# Substitutions in a minibinder against a Pseudomonadota phosphoesterase

The surface our binder covers is made almost entirely of loops. It belongs to a phosphoesterase from Pseudomonadota, and it places a polar, histidine-containing patch beside a run of hydrophobic and basic side chains.

The target sequence: MMFRIGVISDTHGLLRSEAERGLTGVDHIIHAGDMGRPEIVDALRRIAPVTAVRGNVDSGKWARDYPDTKLVRLAGKSIYVLHDLKTLKTDLGAGFDVIVSGHSHVPKIDTVGGILYLNPGSAGPRRFKLPITFATLELTPDGMRPEIHDLGGE

The starting minibinder, 63 residues long: QTLVEALRELGYSEHEAEIIAFYVEYRGLDVDDVKRIARASRNERDFNKRFEAYEDEVDRANQ

Predicted structure:
Amino acid sequence: MMFRIGVISDTHGLLRSEAERGLTGVDHIIHAGDMGRPEIVDALRRIAPVTAVRGNVDSGKWARDYPDTKLVRLAGKSIYVLHDLKTLKTDLGAGFDVIVSGHSHVPKIDTVGGILYLNPGSAGPRRFKLPITFATLELTPDGMRPEIHDLGGE
Amino acid sequence: QTLVEALRELGYSEHEAEIIAFYVEYRGLDVDDVKRIARASRNERDFNKRFEAYEDEVDRANQ
Repeated sequence: MMFRIGVISDTHGLLRSEAERGLTGVDHIIHAGDMGRPEIVDALRRIAPVTAVRGNVDSGKWARDYPDTKLVRLAGKSIYVLHDLKTLKTDLGAGFDVIVSGHSHVPKIDTVGGILYLNPGSAGPRRFKLPITFATLELTPDGMRPEIHDLGGE
Repeated sequence: QTLVEALRELGYSEHEAEIIAFYVEYRGLDVDDVKRIARASRNERDFNKRFEAYEDEVDRANQ
């Protein structure tokens, strides 16, 4: 049995139609912060249930509905979500299967000490020559399969 | 001096300087080259121009 998680971050008020299409059919969506506007989450919720955390630009009354960090359990895996990996408390990392973060706008998949670190990169406006990306995380009894998806374009 | 510190002296915010440092790592660019560019630059606009030229040079060398 497969459980697919869409992972998106650093939208900064822009939800590209390509990202919406790429997320269609996932079982859950994680937004790792810097949503930029509450309408981003509203749009993502039309696709799947959403877990979201605050990022650097998420301020104002609407942002109070979102935590700085979130632990979710999906398909038997513990997934910890925060925006800036630098703020991870050292002792918290030991108990999780996956840590999802954003902030850097750099997509990255790395396994350290049995923990999967996943940054989907930025799906928002282009910065430098960075790709515009989101990720998927497939959870099966056999393991976890993260993948970065390049949205292309400008 | 770190790259982030050099960039902040040019006028970048800490947040922007951190993103640039992450980007340098992502591209596999030589941090010392980028530090030299930052130290030679007068401001953010000057750095942006010099850095773009440096990237173009690196891209050409990799062809």

At the start, the binder's second helix lies across this surface. Its His15 and Glu18 face the polar patch around target Asn56, Lys86 and His103, while its Ile20, Phe22, Tyr23 and Tyr26 rest on the target loops carrying Ser104 and Phe128. From the fourth helix, binder Asp56 and Asp59 form salt bridges with target Lys129.

Every structure and outcome we discuss is computed, and none has been confirmed by experiment. Each new design is made from the best so far, which we call the working design, and is compared with it.

Design 1. Glu55Asp is predicted to strengthen binding. In the binder's fourth helix, Glu55 only grazes target Lys129, whereas the shorter aspartate settles against it. Binder Ile19 also gains contact with target His105. The charge is unchanged, so the benefit probably comes from how the shorter acid fits beside the lysine. This becomes the working design.

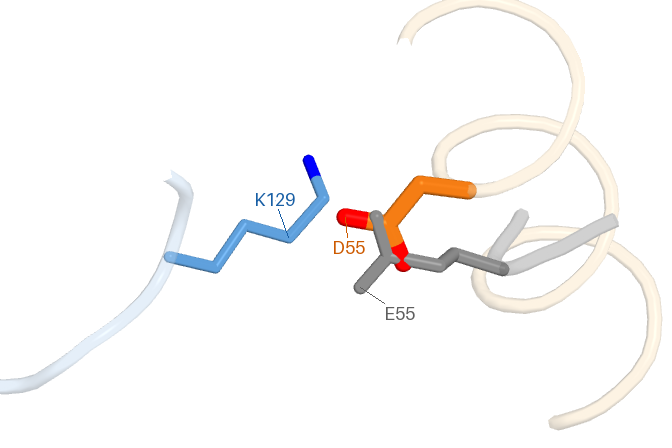
Glu55Asp beside target Lys129, with the old side chain in gray, the new one in orange and the target residue in blue. In every panel, a dashed line is a polar contact in that particular model; the text counts only contacts that most of the models share.

Design 2. With Lys49Arg, predicted binding is essentially unchanged. Neither basic side chain keeps a contact with the target from this fourth-helix position, so we stay with lysine.

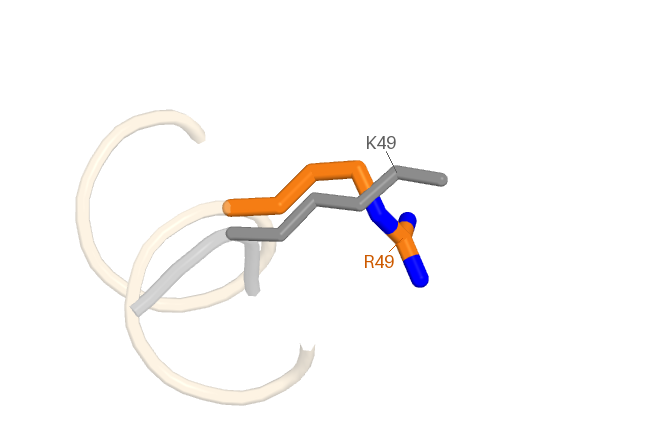
Lys49Arg, with no target residue near enough to draw.

Design 3. Phe22Trp and Arg27Leu together are predicted to weaken binding severely. Beforehand, Phe22 rests on target Ser104 and Arg27 brushes target Lys129; afterward, the binder cannot be placed reliably. The larger indole may crowd the serine's loop, but we cannot separate that from the leucine's effect. Both substitutions are dropped.

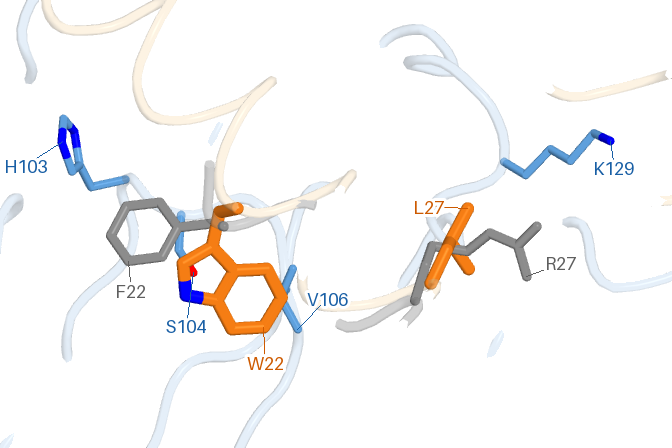
Phe22Trp and Arg27Leu with target His103, Ser104, Val106 and Lys129.

Design 4. Pairing His15Asp with Glu18Asp is predicted to improve binding. Asp15 keeps the histidine's hydrogen bonds to target Asn56 and His103, though it packs less against His103 and approaches the like charge of target Asp34. Asp18 preserves the salt bridge to target Lys86 and the hydrogen bond to His103, still near target Asp84. Compact side chains may suit this polar patch, although the contacts show no obvious gain. We carry both forward.

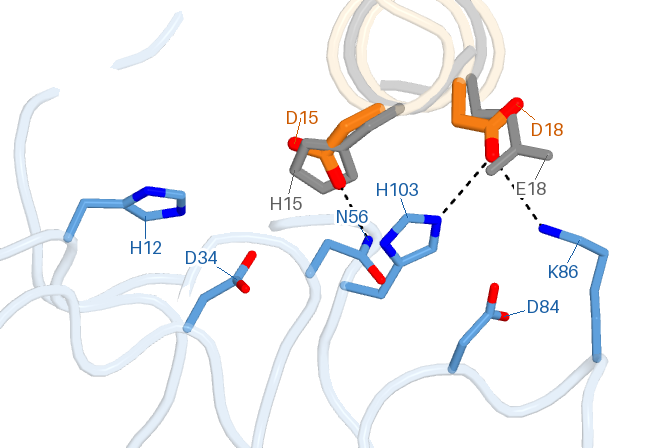
His15Asp and Glu18Asp among target Asp34, Asn56, Asp84, Lys86 and His103.

Design 5. Asp18Ser, Tyr23Glu and Asp55Ala are predicted to impair binding greatly. In the working design, Asp18 pairs with target Lys86, Asp55 leans on target Lys129, and Tyr23 lies across target Phe128, Lys129 and Leu130 while hydrogen bonding to the Lys129 backbone. Removing two acids and that ring plausibly loosens several attachments at once, and no dependable complex emerges. None is kept.

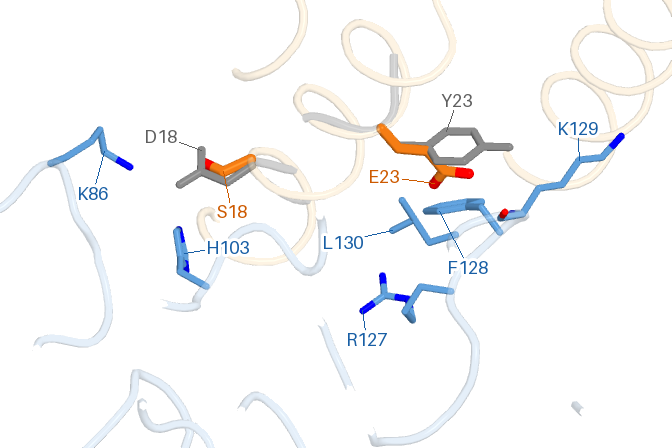
Tyr23Glu and Asp18Ser laid onto the earlier pose, near target Lys86, His103, Phe128 and Lys129.

Design 6. Val4Ile makes no appreciable difference to predicted binding. This first-helix position has no lasting target contact with either side chain. Elsewhere, binder Asp15 loses both its hydrogen bond to target His103 and its proximity to target Asp34, changes that might offset each other. Valine stays.

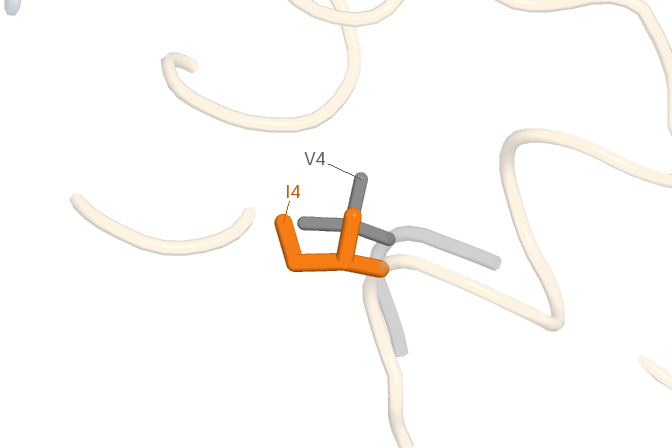
Val4Ile, with no target residue within drawing range.

Design 7. Ile19Asp is predicted to weaken binding sharply. Isoleucine, in the second helix, sits against target His105, and with aspartate the binder has no convincing placement. A likely reason is that we lose a nonpolar contact and push a charge into the interface, where shedding water is costly. We retain Ile19.

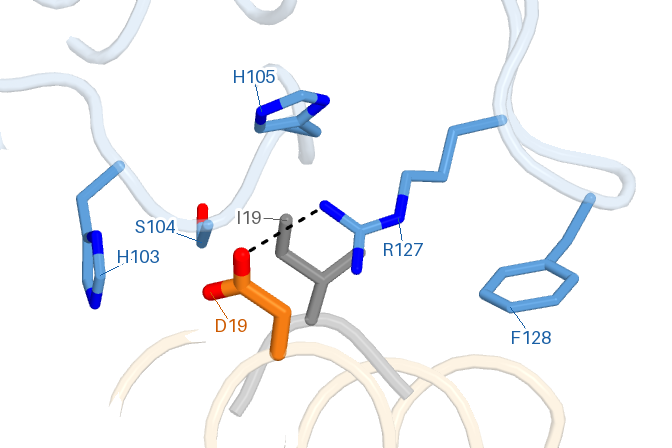
Ile19Asp with target His103, Ser104, His105, Arg127 and Phe128.

Design 8. The combination of Phe22Ala and Asn48Tyr is predicted to strengthen binding. Alanine still touches target Ser104, so that contact needs no ring. In the fourth helix, Tyr48 reaches target Phe128, where asparagine had no stable partner. Binder Asp15 again gives up its hydrogen bond to target His103 and its closeness to target Asp34. Reduced bulk, the new aromatic contact or both could explain the gain, and both substitutions join the working design.

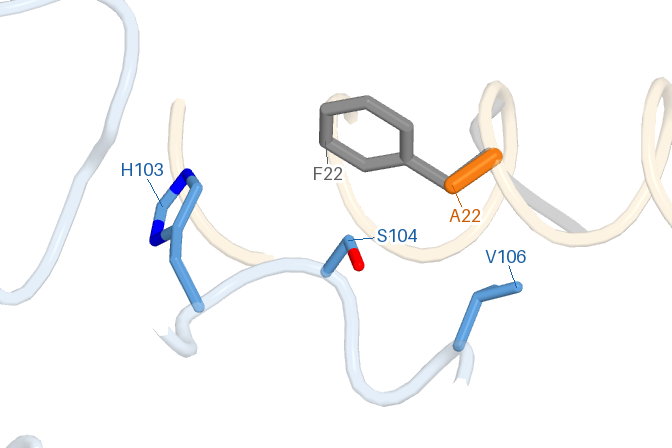
Phe22Ala beside target His103, Ser104 and Val106.

Design 9. Arg27Lys with Glu44Pro is predicted to improve binding. Lys27, like the arginine, lies near the positive charge of target Lys129, and position 44 stays off the interface. What is new is a salt bridge from binder Asp55 to that same target lysine. Either substitution might subtly reposition the fourth helix and bring this pair together. Both are adopted.

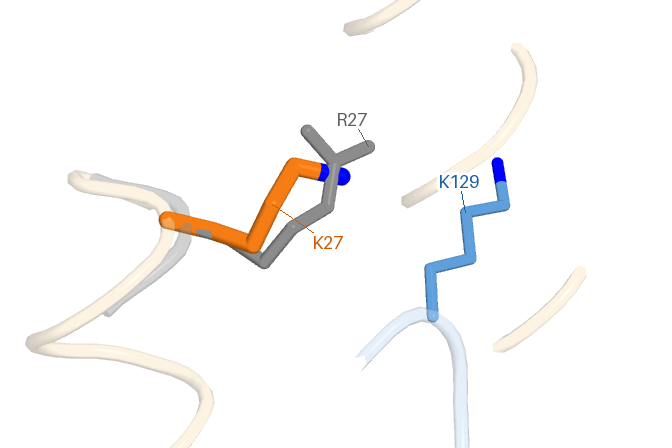
Arg27Lys near target Lys129.

Design 10. Together, Asp18Arg, Tyr26Arg and Asp55Glu are predicted to impair binding severely. The binder's position becomes uncertain, so we reason from the old contacts. Arg18 would present a positive charge to target Lys86, formerly a salt-bridge partner. Arg26 would replace a ring resting on the hydrophobic target residues Val106, Leu130 and Pro131, and Glu55 lengthens the acid paired with target Lys129. Any of these could contribute, and we discard them all.

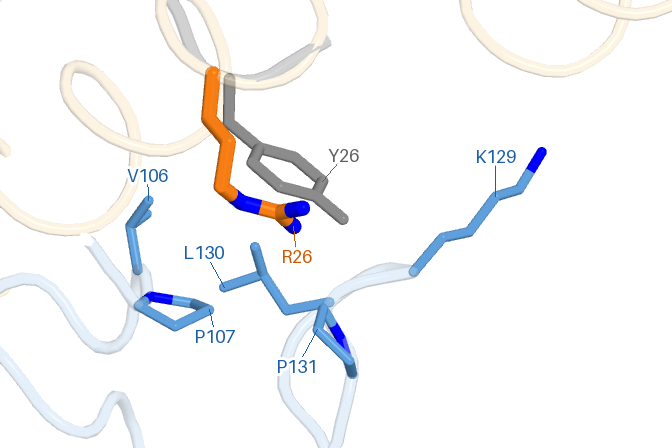
Tyr26Arg laid onto the earlier pose, near target Val106, Leu130 and Pro131.

Design 11. Tyr12Phe, Leu29Phe and Lys49Arg are predicted to strengthen binding. Positions 12 and 29 lie in binder loops, and none of the three holds a target contact before or after, so the contacts do not explain the result. Lys49Arg alone was neutral earlier, which hints at the loop substitutions or the combination. All three go forward.

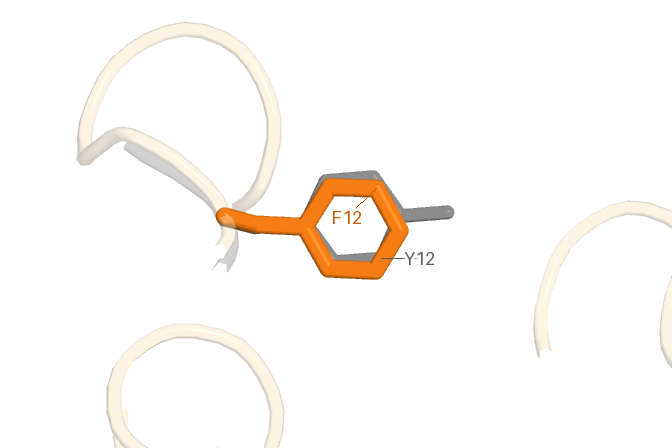
Tyr12Phe, with no target residue close enough to appear.

Design 12. Introducing Glu14Trp and Asp55Glu is predicted to weaken binding greatly. Glu14 has a glancing contact with target Lys86 that tryptophan does not maintain. Glu55 still lies against target Lys129 but loses the salt bridge, which fits the earlier preference for aspartate, although the tryptophan may share the blame. A new contact between binder Ile19 and target Phe128 evidently does not compensate. The working design stands.

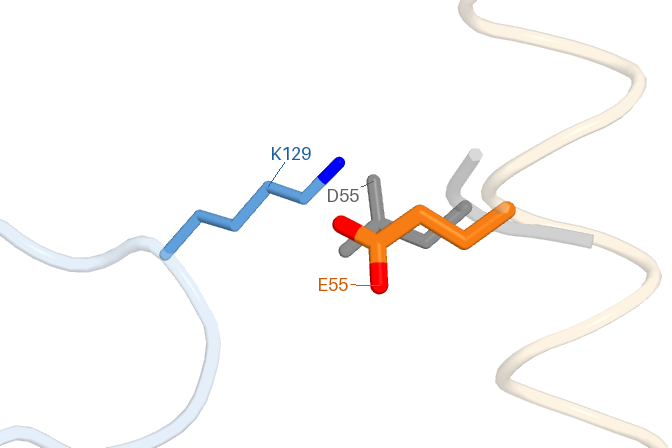
Asp55Glu beside target Lys129.

Design 13. Asp15Glu plus Glu16Tyr is predicted to impair binding. Glu15 still touches target Asn56 and His103, but it loses the hydrogen bond to Asn56 and comes near negatively charged target Asp34. Tyr16 trades a salt bridge with target Arg127 for a marginal contact. Each substitution removes a polar interaction that probably helps, and we keep neither.

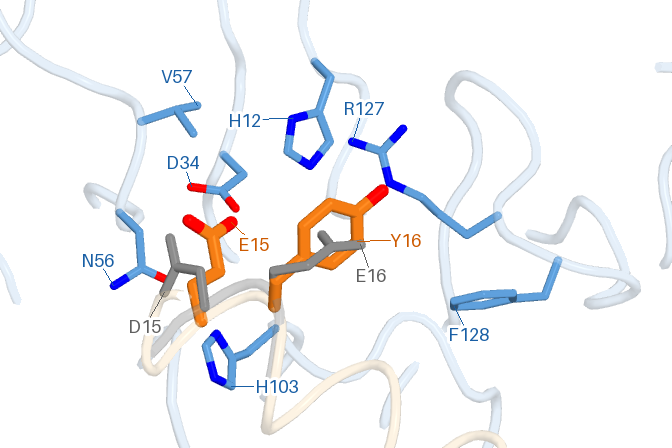
Asp15Glu and Glu16Tyr with target Asp34, Asn56, His103 and Arg127.

Design 14. On its own, Phe51Val is predicted to weaken binding markedly. Phe51 extends from the fourth helix to lie against target Phe128, which the shorter valine scarcely reaches. Losing this aromatic packing is the simplest explanation, though valine is also less comfortable in a helix. Phenylalanine remains.

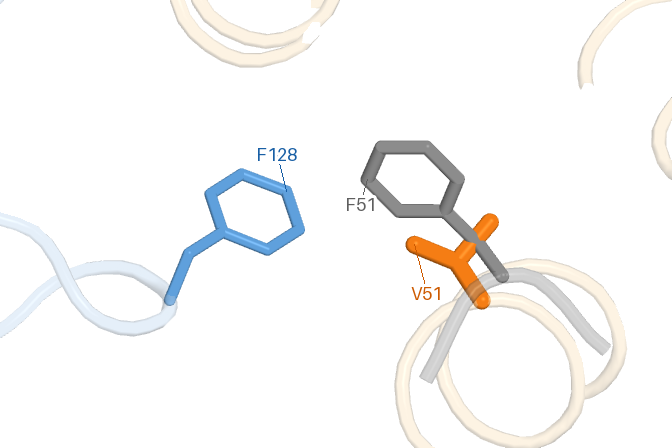
Phe51Val next to target Phe128.

Design 15. Asp15His, Asp18Glu and Asp55Glu, which restore three starting residues, are predicted to impair binding heavily. His15 stays against target Asn56 and His103 but lacks the hydrogen bond to Asn56. Glu18 keeps its polar links to target Lys86 and His103 while losing its packing on the histidine, and Glu55 forfeits the salt bridge to target Lys129. This supports the inference that the short acids fit better as a set, and they stay.

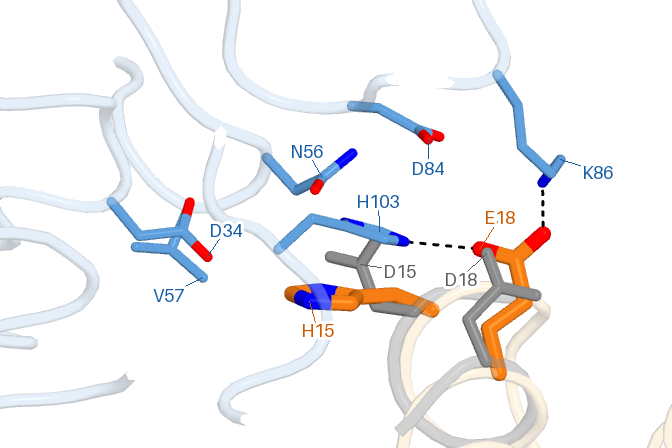
Asp18Glu and Asp15His among target Asn56, Asp84, Lys86 and His103.

Design 16. Tyr48Trp and Asp56Trp are predicted to weaken binding by a wide margin. Trp48 still meets target Phe128, but Trp56 only skims target Lys129, where aspartate made a salt bridge. Binder Ile19 gains contact with Phe128 as binder Phe51 loses it, and binder Glu16 loses its bridge to target Arg127. The added bulk seems to disturb the fit around this whole loop. We set both aside.

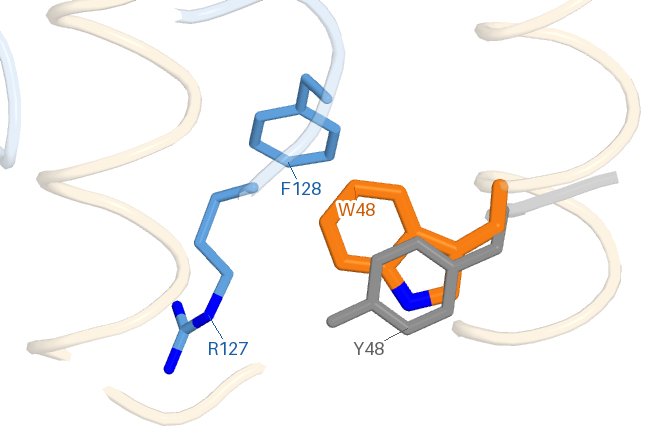
Tyr48Trp with target Arg127 and Phe128.

Design 17. Combining Glu16Ile with Ala22Leu is predicted to impair binding sharply. Isoleucine cannot form the salt bridge to target Arg127, and leucine, despite its size, makes less contact with target Ser104 than alanine does. Binder Asp15 also leaves target Asn56 and nears target Asp84, while binder Asp18 moves away from that acid, suggesting that the second helix shifts. Neither substitution is retained.

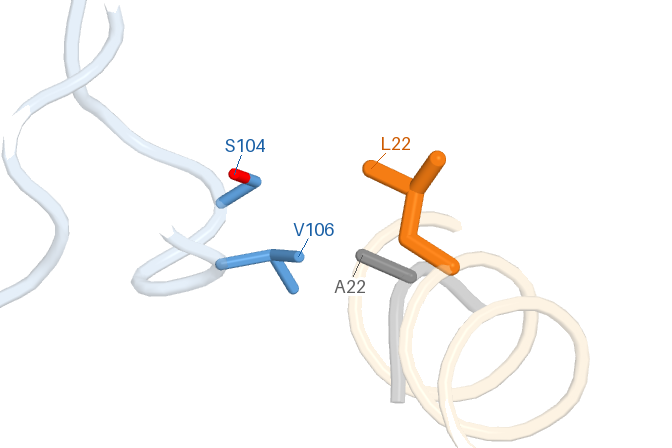
Ala22Leu beside target Ser104 and Val106.

Design 18. Asp55Pro is predicted to weaken binding drastically. Proline loses both the packing and the salt bridge that aspartate makes with target Lys129. That lysine also loses its bridge to binder Asp59 and its backbone hydrogen bond to binder Tyr23. Proline has no amide hydrogen and may distort the fourth helix here, well past Pro44, which would explain why the damage spreads. We keep Asp55.

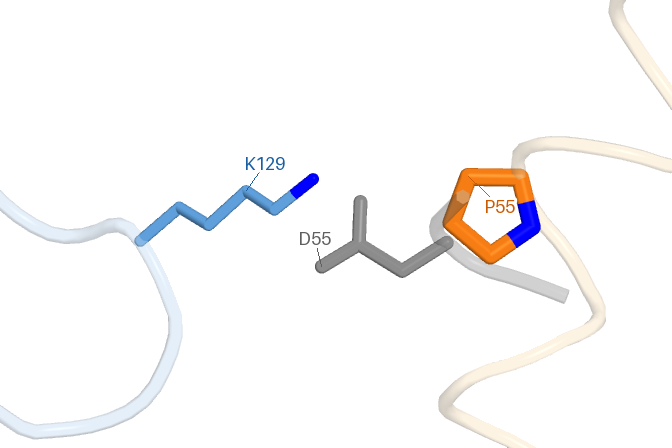
Asp55Pro near target Lys129.

Design 19. The substitution Tyr23Met is predicted to impair binding greatly. Tyrosine spreads its ring over target Phe128, Lys129 and Leu130 and hydrogen bonds to the Lys129 backbone. With methionine, no reliable arrangement of the complex is found. Hydrophobicity alone is apparently insufficient, though we cannot tell whether the ring or the hydroxyl matters more. Tyr23 stays.

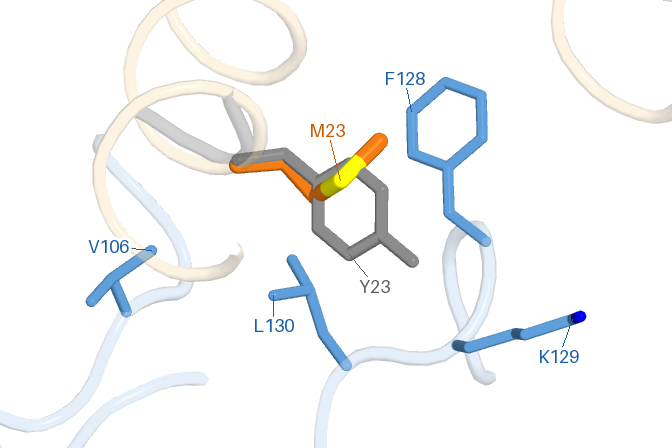
Tyr23Met with target Val106, Phe128, Lys129 and Leu130.

The best overall is therefore design 11, which has a confidently modelled interface and is predicted to bind far more strongly than the start. It carries Tyr12Phe, His15Asp, Glu18Asp, Phe22Ala, Arg27Lys, Leu29Phe, Glu44Pro, Asn48Tyr, Lys49Arg and Glu55Asp.

Its sequence: QTLVEALRELGFSEDEADIIAAYVEYKGFDVDDVKRIARASRNPRDFYRRFEAYDDEVDRANQ

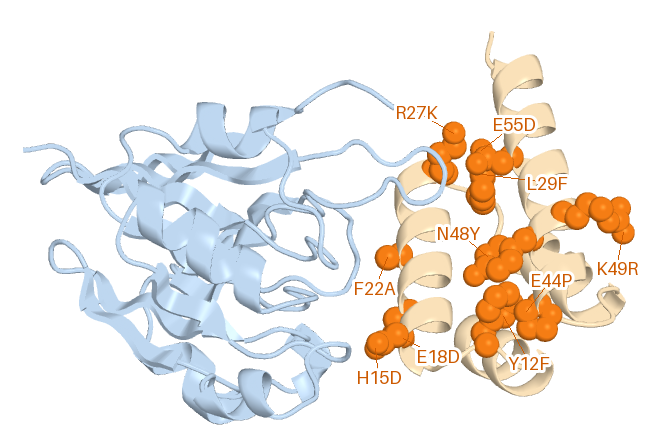
The final complex, with the target in pale blue, the binder in pale orange and side chains that differ from the start as orange spheres.

So what does this target want from a binder? At the polar patch, the predictions favor short acids: binder Asp15 against target Asn56, and binder Asp18 against target Lys86 and His103. They also favor acids facing the basic loop, with binder Glu16 at target Arg127 and binder Asp55, Asp56 and Asp59 around target Lys129.

Alongside these charges, they favor nonpolar and aromatic packing. Binder Ile19 covers target Ser104 and His105, binder Tyr26 covers target Val106, Leu130 and Pro131, and binder Ile20, Tyr23, Tyr48 and Phe51 surround target Phe128. Alanine is enough at binder position 22. Single substitutions give the clearest support for Ile19, Tyr23, Phe51 and Asp55; the rest we infer from grouped substitutions or contacts alone.

The predictions argue against an acid at binder position 19, removing the rings at 23 or 51, and proline at 55. More tentatively, they disfavor lengthening the aspartates at 15, 18 and 55, giving up salt bridges, and putting bulky side chains at 22 or 56.